The target was riboflavin kinase: MISVLPLLVSGKVVKGFGRGGKDLGCPTANLDDEVLENLPKSLICGVYYGLARVGNGEVYKTALSIGLNPHYGNERKTLEVHLIDFHVADFYGSEIRVLIVGFIREMTAFISLDHLKAAIANDIAVSKEELPAELVDKFKIEYFSE

The starting antibody Fv, numbered sequentially along each chain, was: VH: QVQLQESGPGLVKPSETLSLTCTVSGGSISISSYFWGWIRQPPGKGLEWIGSIYYSVITLYNPSLKSRVTISVDTSKNQFSLKMNSMTAADTAVYYCARARLPGPLSPYWVLDLTFAYWGQGTLVTVSS VL: QSALTQPPSVSGAPGQRVAISCTGSSANIGAGYDVHWYQQLPRTAPKLLIYGNDKRASGVPDRFSGSQSGTSASLVITGLQPEDEADYFCQSNDDDTAAYVFGTGTKVTVL

Computed backbone of the complex, before any changes:
Amino acid sequence: MISVLPLLVSGKVVKGFGRGGKDLGCPTANLDDEVLENLPKSLICGVYYGLARVGNGEVYKTALSIGLNPHYGNERKTLEVHLIDFHVADFYGSEIRVLIVGFIREMTAFISLDHLKAAIANDIAVSKEELPAELVDKFKIEYFSE
Amino acid sequence: QVQLQESGPGLVKPSETLSLTCTVSGGSISISSYFWGWIRQPPGKGLEWIGSIYYSVITLYNPSLKSRVTISVDTSKNQFSLKMNSMTAADTAVYYCARARLPGPLSPYWVLDLTFAYWGQGTLVTVSS
Amino acid sequence: QSALTQPPSVSGAPGQRVAISCTGSSANIGAGYDVHWYQQLPRTAPKLLIYGNDKRASGVPDRFSGSQSGTSASLVITGLQPEDEADYFCQSNDDDTAAYVFGTGTKVTVL
Repeated sequence: MISVLPLLVSGKVVKGFGRGGKDLGCPTANLDDEVLENLPKSLICGVYYGLARVGNGEVYKTALSIGLNPHYGNERKTLEVHLIDFHVADFYGSEIRVLIVGFIREMTAFISLDHLKAAIANDIAVSKEELPAELVDKFKIEYFSE
Repeated sequence: QVQLQESGPGLVKPSETLSLTCTVSGGSISISSYFWGWIRQPPGKGLEWIGSIYYSVITLYNPSLKSRVTISVDTSKNQFSLKMNSMTAADTAVYYCARARLPGPLSPYWVLDLTFAYWGQGTLVTVSS
Repeated sequence: QSALTQPPSVSGAPGQRVAISCTGSSANIGAGYDVHWYQQLPRTAPKLLIYGNDKRASGVPDRFSGSQSGTSASLVITGLQPEDEADYFCQSNDDDTAAYVFGTGTKVTVL
């Protein structure tokens, strides 16, 4: 259980490292370093479900990951947001607001693309199941009002 | 200059558990830039990846061996270890420990591509009555 | 049974060119995974030779080159030297086994 959730973070969409969500059927946003430096330490690496809004657009369900960026002597977290059913390409430089709602699973890595795709499909299914419309509407009012 | 050295028994009886240790010198096993792996080679044959570990966070296993393999790290001794249960004659091989550089950030949304640039000298393990 | 197949042996005279194939499938090389190559001298541990299909590891002479096309990869040694006599293994990721896999290995003999 992660007591800091739900957690609201905002930042800019930057280019990530490696293969992104387009190969996986979900566009992926990576948040800038300023957001990452301020994340609570209790927010463990893994996969989470939540909500996100790019700019002033619609609120989408997400599956998002908190990972590790190896750095000399110190590890830095990464935050990678996969927007579910989002079909707009190339949103780099936009502002993004992310509500991290709950935990799905701990960090792992994959050797097989087929296994990765299956895991992502399951993460998306969990996000949809844990975020019914009633709860989404409540969070829109509470966290995504102008 | 990192160096890796395998240690453990050279002879194991059938059905027993193999325990091997890799001692790392000239570098720290706690450095976040590396995976540490075990790879074996039956005499006169090819190489088989057993598994790899990212210090105490992520452990990956060859699915063909996963049910009987455990890899662990002891940072206080700068070592990582392999346990393999239920050994058979087919497990007779030279066992290597190795270090792989992380190709970039670890993400649960990416496929991990490892190259093993530093290897120990290997230790022969014979499974025989 | 290995997912990556190599010829068991190739040979050449000093100064000649030899090529070693690594034949995979749509589950590995054909899925877009990189191919890496290792050299194993007699009674020694493997040594990384080529990574990322075509990049030489530190200290590897430029007579060694790698390439990848379709579901296969190739290691080429030009200007073959007596010290190149060794076993050579390719490596890639494989979707079917969900593992890192090594090729069946090729012994290079210098005549």

Every structure and effect described here was predicted by a computer model, and none was measured.

## Variant 1: heavy-chain P105A and Y109H

Two changes were made in CDR-H3, where heavy-chain Pro105 had rested on target Phe17 and Asn69, and heavy-chain Tyr109 had lain among target Ala63, Leu64, Ser65, Glu80, His82 and Ile120. According to the model, the pair likely diminished binding, and the starting design remained the incumbent. Alanine only grazed the target, and histidine kept just Ser65, Glu80 and Ile120. Both smaller side chains probably gave up useful packing, though their effects could not be separated.

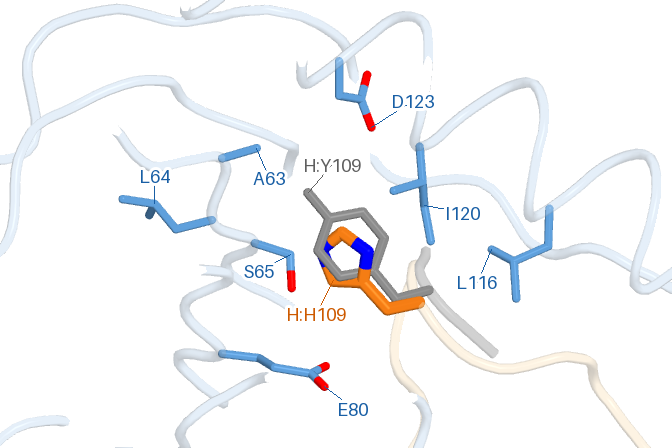
Heavy-chain Y109H, with the old side chain in gray, the new one in orange, and target residues including Ser65, Glu80 and Ile120 in blue. Only one of the repeated predictions is pictured each time, with dashes for its possible hydrogen bonds; the text counts only contacts that most of the models share.

## Variant 2: heavy-chain W110H

Heavy-chain Trp110 had touched target Phe17, Gly18 and Glu80, forming a hydrogen bond to the last. When it came to W110H, predicted binding improved, and the variant became the incumbent. Histidine kept the Glu80 bond and added one to the backbone of target Gly20, while heavy-chain Val111 lost contact with target Leu116. A compact ring with two nitrogens may have suited this polar spot better than the bulky indole.

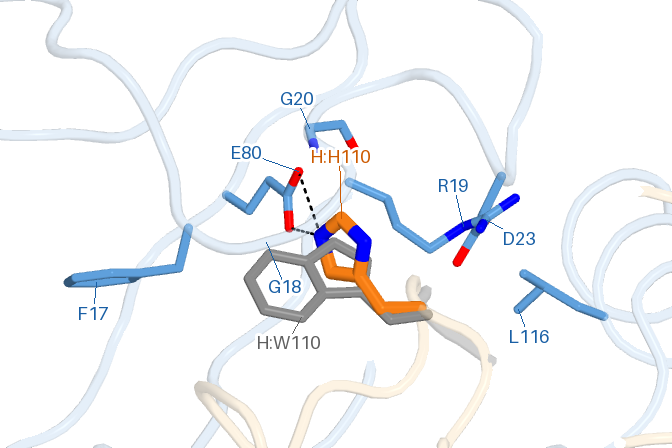
Heavy-chain W110H beside target Phe17, Gly18, Gly20 and Glu80.

## Variant 3: heavy-chain Y54S and P108K

Heavy-chain Tyr54 had leaned on target Leu68, and heavy-chain Pro108 on target Val47, Ser65 and Met107. With Y54S and P108K, modelled binding came out weaker than for the incumbent, and both were dropped. Serine made no lasting contact. Lysine formed a salt bridge with target Asp123, but heavy-chain His110 lost its bond to target Glu80. The new charge pair apparently could not repay the combined losses.

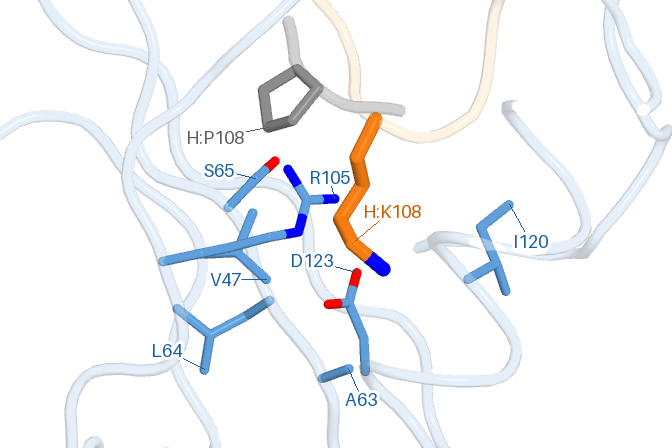
Heavy-chain P108K near target Val47, Ser65 and Asp123.

## Variant 4: heavy-chain L112F

Heavy-chain Leu112 had packed against target Ala109 and shared a backbone hydrogen bond with target Phe110. The L112F change seemed to hurt predicted binding and was set aside. Phenylalanine preserved both interactions, but heavy-chain Leu60 lost contact with target Ile111. The larger ring may have disturbed neighbouring packing while adding none of its own.

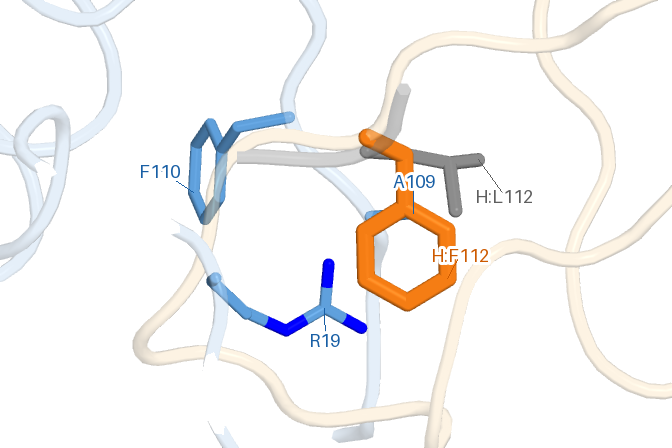
Heavy-chain L112F with target Arg19, Ala109 and Phe110.

## Variant 5: heavy-chain L106V

Heavy-chain Leu106 had touched target Leu68 and Met107, its backbone bonded to that of Leu68. From what the model said, L106V likely enhanced binding, and it joined W110H in the incumbent. Valine itself only brushed the target. Elsewhere, heavy-chain Tyr55 gained a hydrogen bond to target Asn74, heavy-chain Pro103 met target Arg19, and heavy-chain Tyr109 formed a backbone bond with target Cys26. The shorter side chain perhaps helped indirectly, by letting the loop settle differently.

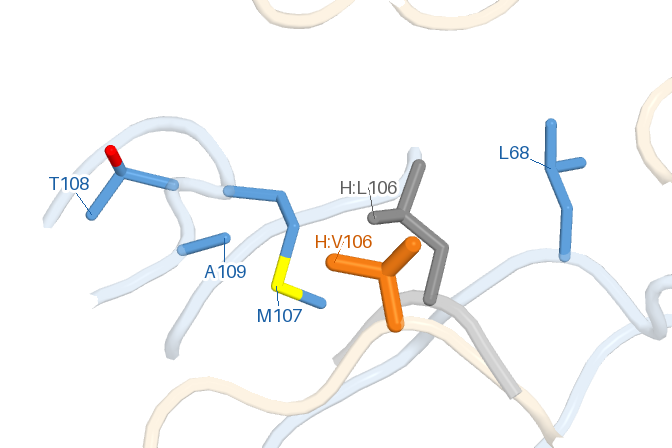
Heavy-chain L106V among target Leu68, Met107, Thr108 and Ala109.

## Variant 6: heavy-chain P108T and light-chain G32V

Heavy-chain Pro108 had sat against target Val47, Ser65 and Met107, while light-chain Gly32 had skimmed target Lys22 and Leu24. When both were changed, computed binding got worse, and the incumbent stood. Threonine hydrogen-bonded to Ser65, valine found no steady partner, and the heavy-chain contacts of Pro103 with target Arg19 and of the Tyr109 backbone with target Cys26 disappeared. Losing proline's rigidity may have shifted the loop, although the light-chain change could also have contributed.

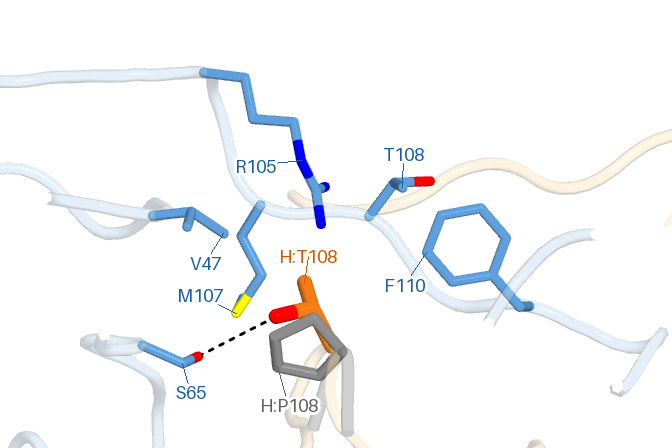
Heavy-chain P108T near target Val47, Ser65, Met107 and Thr108.

## Variant 7: heavy-chain S33K

In CDR-H1, heavy-chain Ser33 had hydrogen-bonded to the backbone of target Pro70. With S33K, predicted binding came out about equal to that of the incumbent, which was retained. Lysine merely grazed target Pro70 and His71, while the backbone of heavy-chain Ser32 gained a bond to target Asn74. One bond may have compensated for the other.

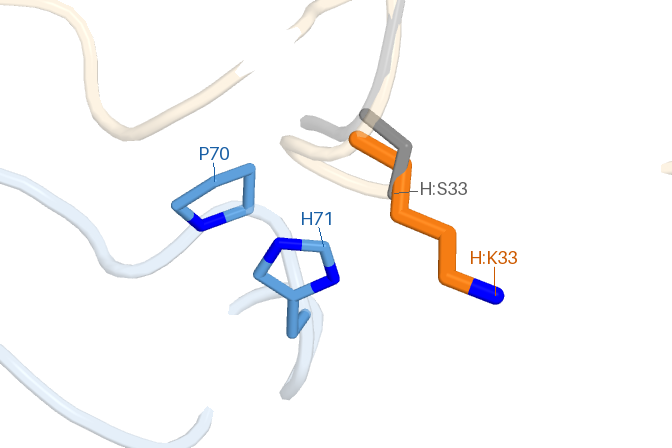
Heavy-chain S33K beside target Pro70 and His71.

## Variant 8: heavy-chain R101K

Heavy-chain Arg101, early in CDR-H3, had made no persistent contact with the target. The R101K change seemed to do nothing to modelled binding and was not kept. Lysine was equally unengaged, so exchanging one positive side chain for another presumably mattered little.

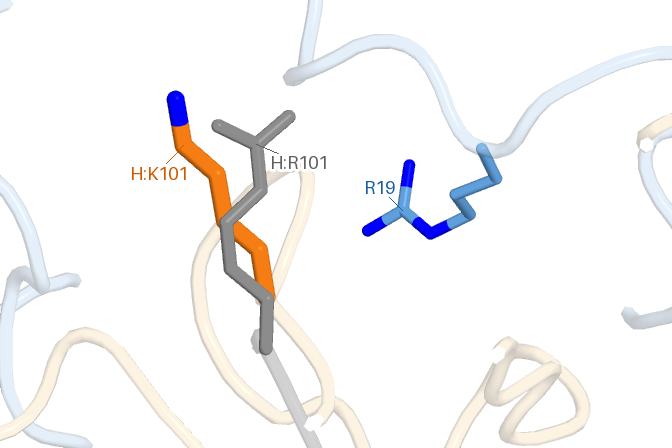
Heavy-chain R101K with target Arg19.

## Variant 9: heavy-chain P103L and Y109W

Heavy-chain Pro103 had touched target Arg19. Heavy-chain Tyr109 had occupied a pocket lined by target Cys26, Thr28, Leu64, Glu80, His82 and Ile120, bonding to the backbones of Cys26, Ala63 and Leu64. The model indicated that P103L with Y109W likely enhanced binding, and both entered the incumbent.

Leucine had no stable contact. Tryptophan gave up tyrosine's hydrogen bonds but made one to target Asp123 and extended its packing to target Val47, Ala63 and Ser65. Heavy-chain Tyr54 and Val106 also engaged target Leu68, through packing and a backbone bond respectively. Fuller occupation of the pocket was the likeliest explanation, though neither change was tested alone.

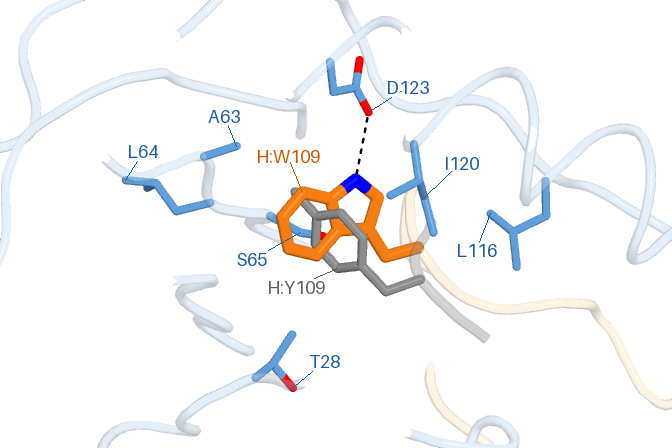
Heavy-chain Y109W among target Thr28, Ala63, Ser65, Ile120 and Asp123.

## Variant 10: heavy-chain V111I

Heavy-chain Val111 had nestled against target Ile111, Leu113 and Leu116. As for V111I, predicted binding stayed where it was, and so did the incumbent. Isoleucine kept both leucines and exchanged target Ile111 for Phe110 and Ser112. This hydrophobic patch apparently accommodated an extra carbon without rewarding it.

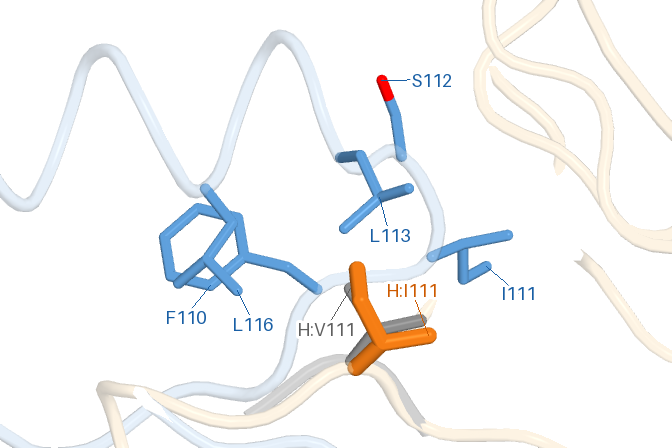
Heavy-chain V111I with target Phe110, Ile111, Ser112, Leu113 and Leu116.

## Variant 11: heavy-chain S33K

S33K was tried again in the updated incumbent, where heavy-chain Ser33 still bonded to the backbone of target Pro70. The change seemed to make no difference to computed binding and was left out. Lysine again only brushed target Pro70 and His71. No compensating bond appeared this time, suggesting that serine's bond contributed little.

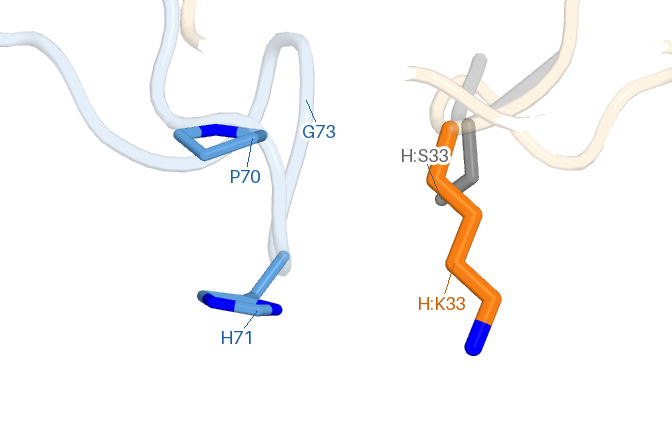
Heavy-chain S33K near target Pro70, His71 and Gly73.

## Variant 12: heavy-chain L112V

Heavy-chain Leu112 had continued to touch target Ala109 and bond to the backbone of target Phe110. With L112V, expected binding came out level with the incumbent, and leucine stayed. Valine held the backbone bond but lost Ala109, and heavy-chain Leu102 parted from target Pro70. The main chain probably mattered more here than the side chain's packing.

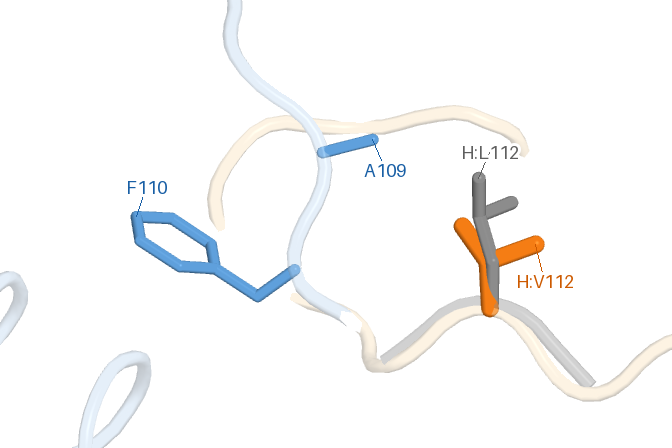
Heavy-chain L112V beside target Ala109 and Phe110.

## Variant 13: heavy-chain V111I and light-chain A99W

Heavy-chain Val111 had contacted target Ile111, Leu113 and Leu116, whereas light-chain Ala99, in CDR-L3, had scarcely reached target Ile111. By the model's account, the two changes likely diminished binding greatly, and they were discarded. Isoleucine kept valine's partners, adding target Phe110 and a bond from its backbone to target Asp23, while tryptophan found no steady contact.

Because V111I alone had been neutral in the same incumbent, A99W was implicated, by itself or in combination. The contacts did not explain so large a loss, though the indole may have crowded the antibody's own loops.

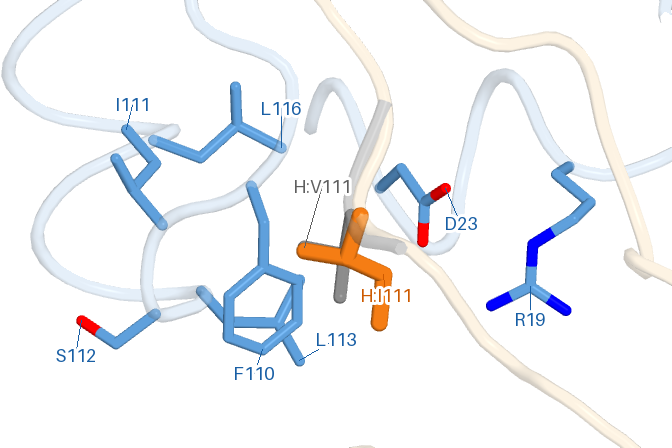
Heavy-chain V111I among target Asp23, Phe110, Ile111, Leu113 and Leu116.

## Variant 14: heavy-chain V57R

Heavy-chain Val57, in CDR-H2, had lacked a regular partner on the target. When it came to V57R, modelled binding held steady, and the change was not adopted. Arginine found no partner either. Heavy-chain Ser33 and Leu102 lost target Pro70, and heavy-chain Ile58 lost target Ala109, which suggested that these contacts were dispensable.

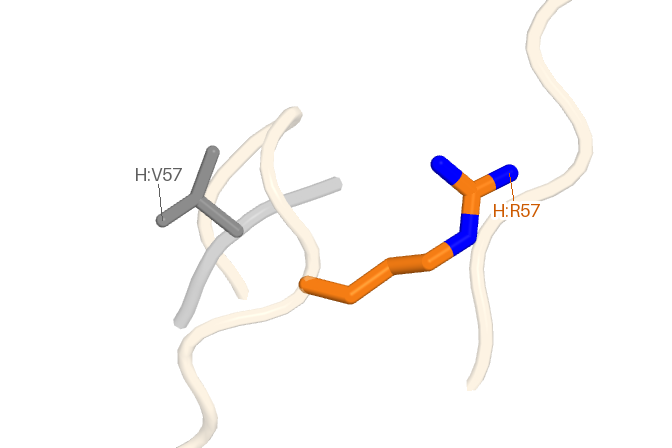
Heavy-chain V57R, with no target residue close enough to be drawn.

## Variant 15: heavy-chain P108Q

Heavy-chain Pro108 had fitted against target Gly46, Val47 and Met107, its backbone bonded to target Arg105. With P108Q, predicted binding came out weaker than for the incumbent, so proline remained. Glutamine kept much of the packing and bonded to target Arg105 and the Thr108 backbone. However, heavy-chain Val106 lost its bond to target Leu68, and heavy-chain Trp109 its bond to target Asp123. Proline's ring probably served to hold its neighbours in position.

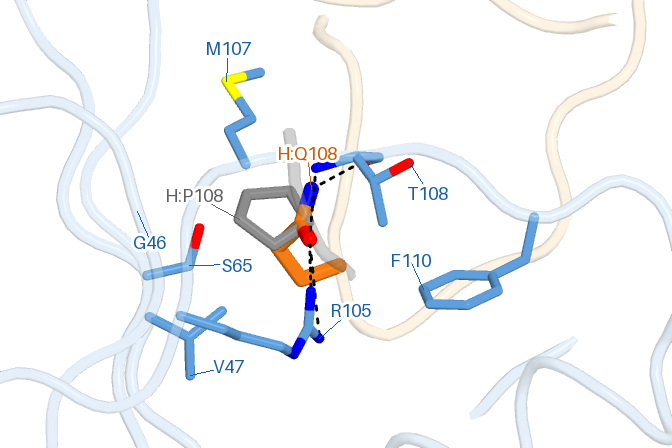
Heavy-chain P108Q near target Val47, Arg105, Met107 and Thr108.

## Variant 16: heavy-chain V111I and L112V

Heavy-chain Val111 had lain on target Ile111, Leu113 and Leu116, and heavy-chain Leu112 on target Ala109. The double change seemed to leave computed binding unaltered, and the incumbent was kept. Isoleucine touched target Arg19 and both leucines, valine retained only the backbone bond to target Phe110, and light-chain Tyr33 gained a bond to the backbone of target Ile111. Modest aliphatic exchanges appeared as tolerable together as apart.

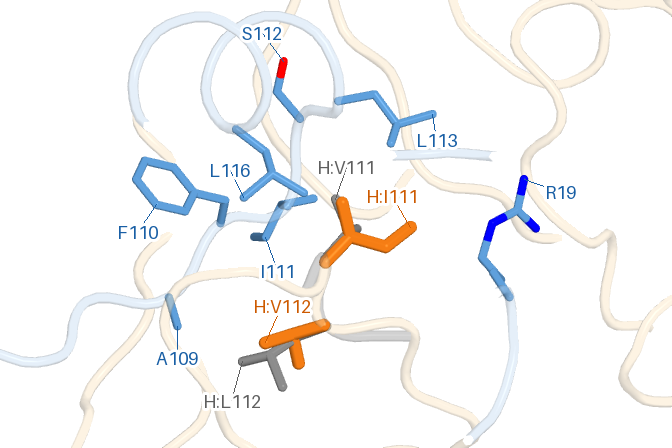
Heavy-chain V111I and L112V with target Arg19, Ala109, Phe110, Leu113 and Leu116.

## Variant 17: heavy-chain S32Y

Heavy-chain Ser32 had touched target Gly73 and hydrogen-bonded to the backbone of target Asn74. From what the model said, S32Y likely had no effect on binding, and it was not carried forward. Tyrosine lay against both residues without the bond, so added surface contact may have offset the lost polar interaction.

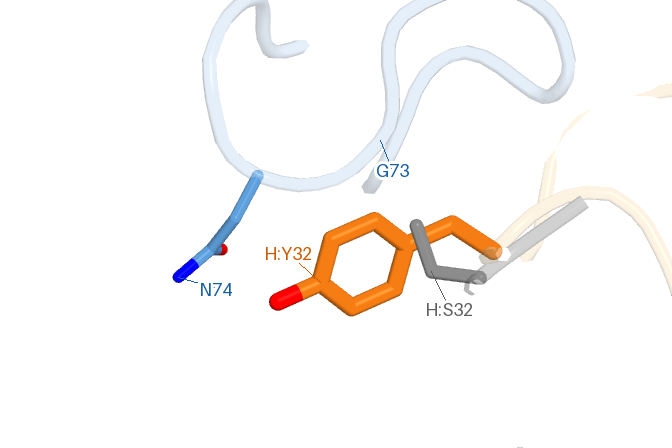
Heavy-chain S32Y beside target Gly73 and Asn74.

## The resulting design

The best design was variant 9, carrying heavy-chain P103L, L106V, Y109W and W110H, all in CDR-H3. It was predicted to bind far better than the starting design, and its interface was modelled with confidence.

Its sequence was: VH: QVQLQESGPGLVKPSETLSLTCTVSGGSISISSYFWGWIRQPPGKGLEWIGSIYYSVITLYNPSLKSRVTISVDTSKNQFSLKMNSMTAADTAVYYCARARLLGPVSPWHVLDLTFAYWGQGTLVTVSS VL: QSALTQPPSVSGAPGQRVAISCTGSSANIGAGYDVHWYQQLPRTAPKLLIYGNDKRASGVPDRFSGSQSGTSASLVITGLQPEDEADYFCQSNDDDTAAYVFGTGTKVTVL

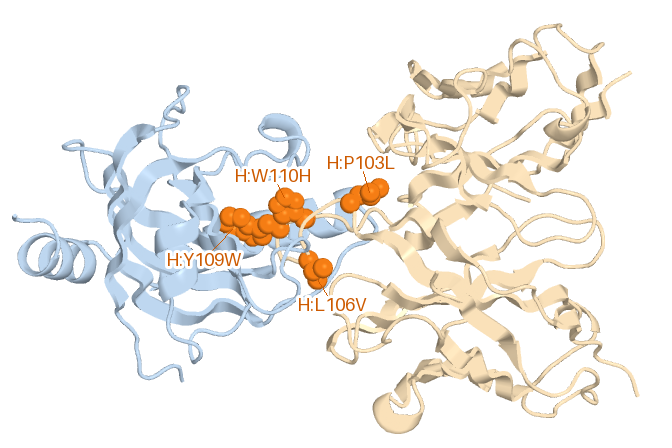
The whole final complex, with the target in pale blue, the binder in pale orange, and side chains that differ from the start as orange spheres.

## What the predictions favored

The predictions favored an interface carried by heavy-chain positions 106 to 112. At its centre was a large aromatic residue at 109, filling the pocket around target Ala63, Ser65, His82 and Ile120; tryptophan, introduced together with P103L, also bonded to target Asp123. Around it, the heavy chain fared best with histidine at 110 bonding to target Glu80, valine at 106 and proline at 108. Aliphatic side chains sufficed at heavy-chain 111, facing target Leu113 and Leu116, and at 112, whose backbone paired with target Phe110. Light-chain Tyr33, Asn93, Asp95 and Tyr100 held target residues 111 to 114, but were never varied.

The predictions argued against replacing heavy-chain Pro108 with a polar or charged residue, since every such variant fared worse despite new polar contacts. They also disfavored phenylalanine at heavy-chain 112, shrinking heavy-chain 105 and 109 together, and especially tryptophan at light-chain 99, at least alongside heavy-chain V111I. The changes tried at heavy-chain 32, 33, 57 and 101 offered no predicted gain.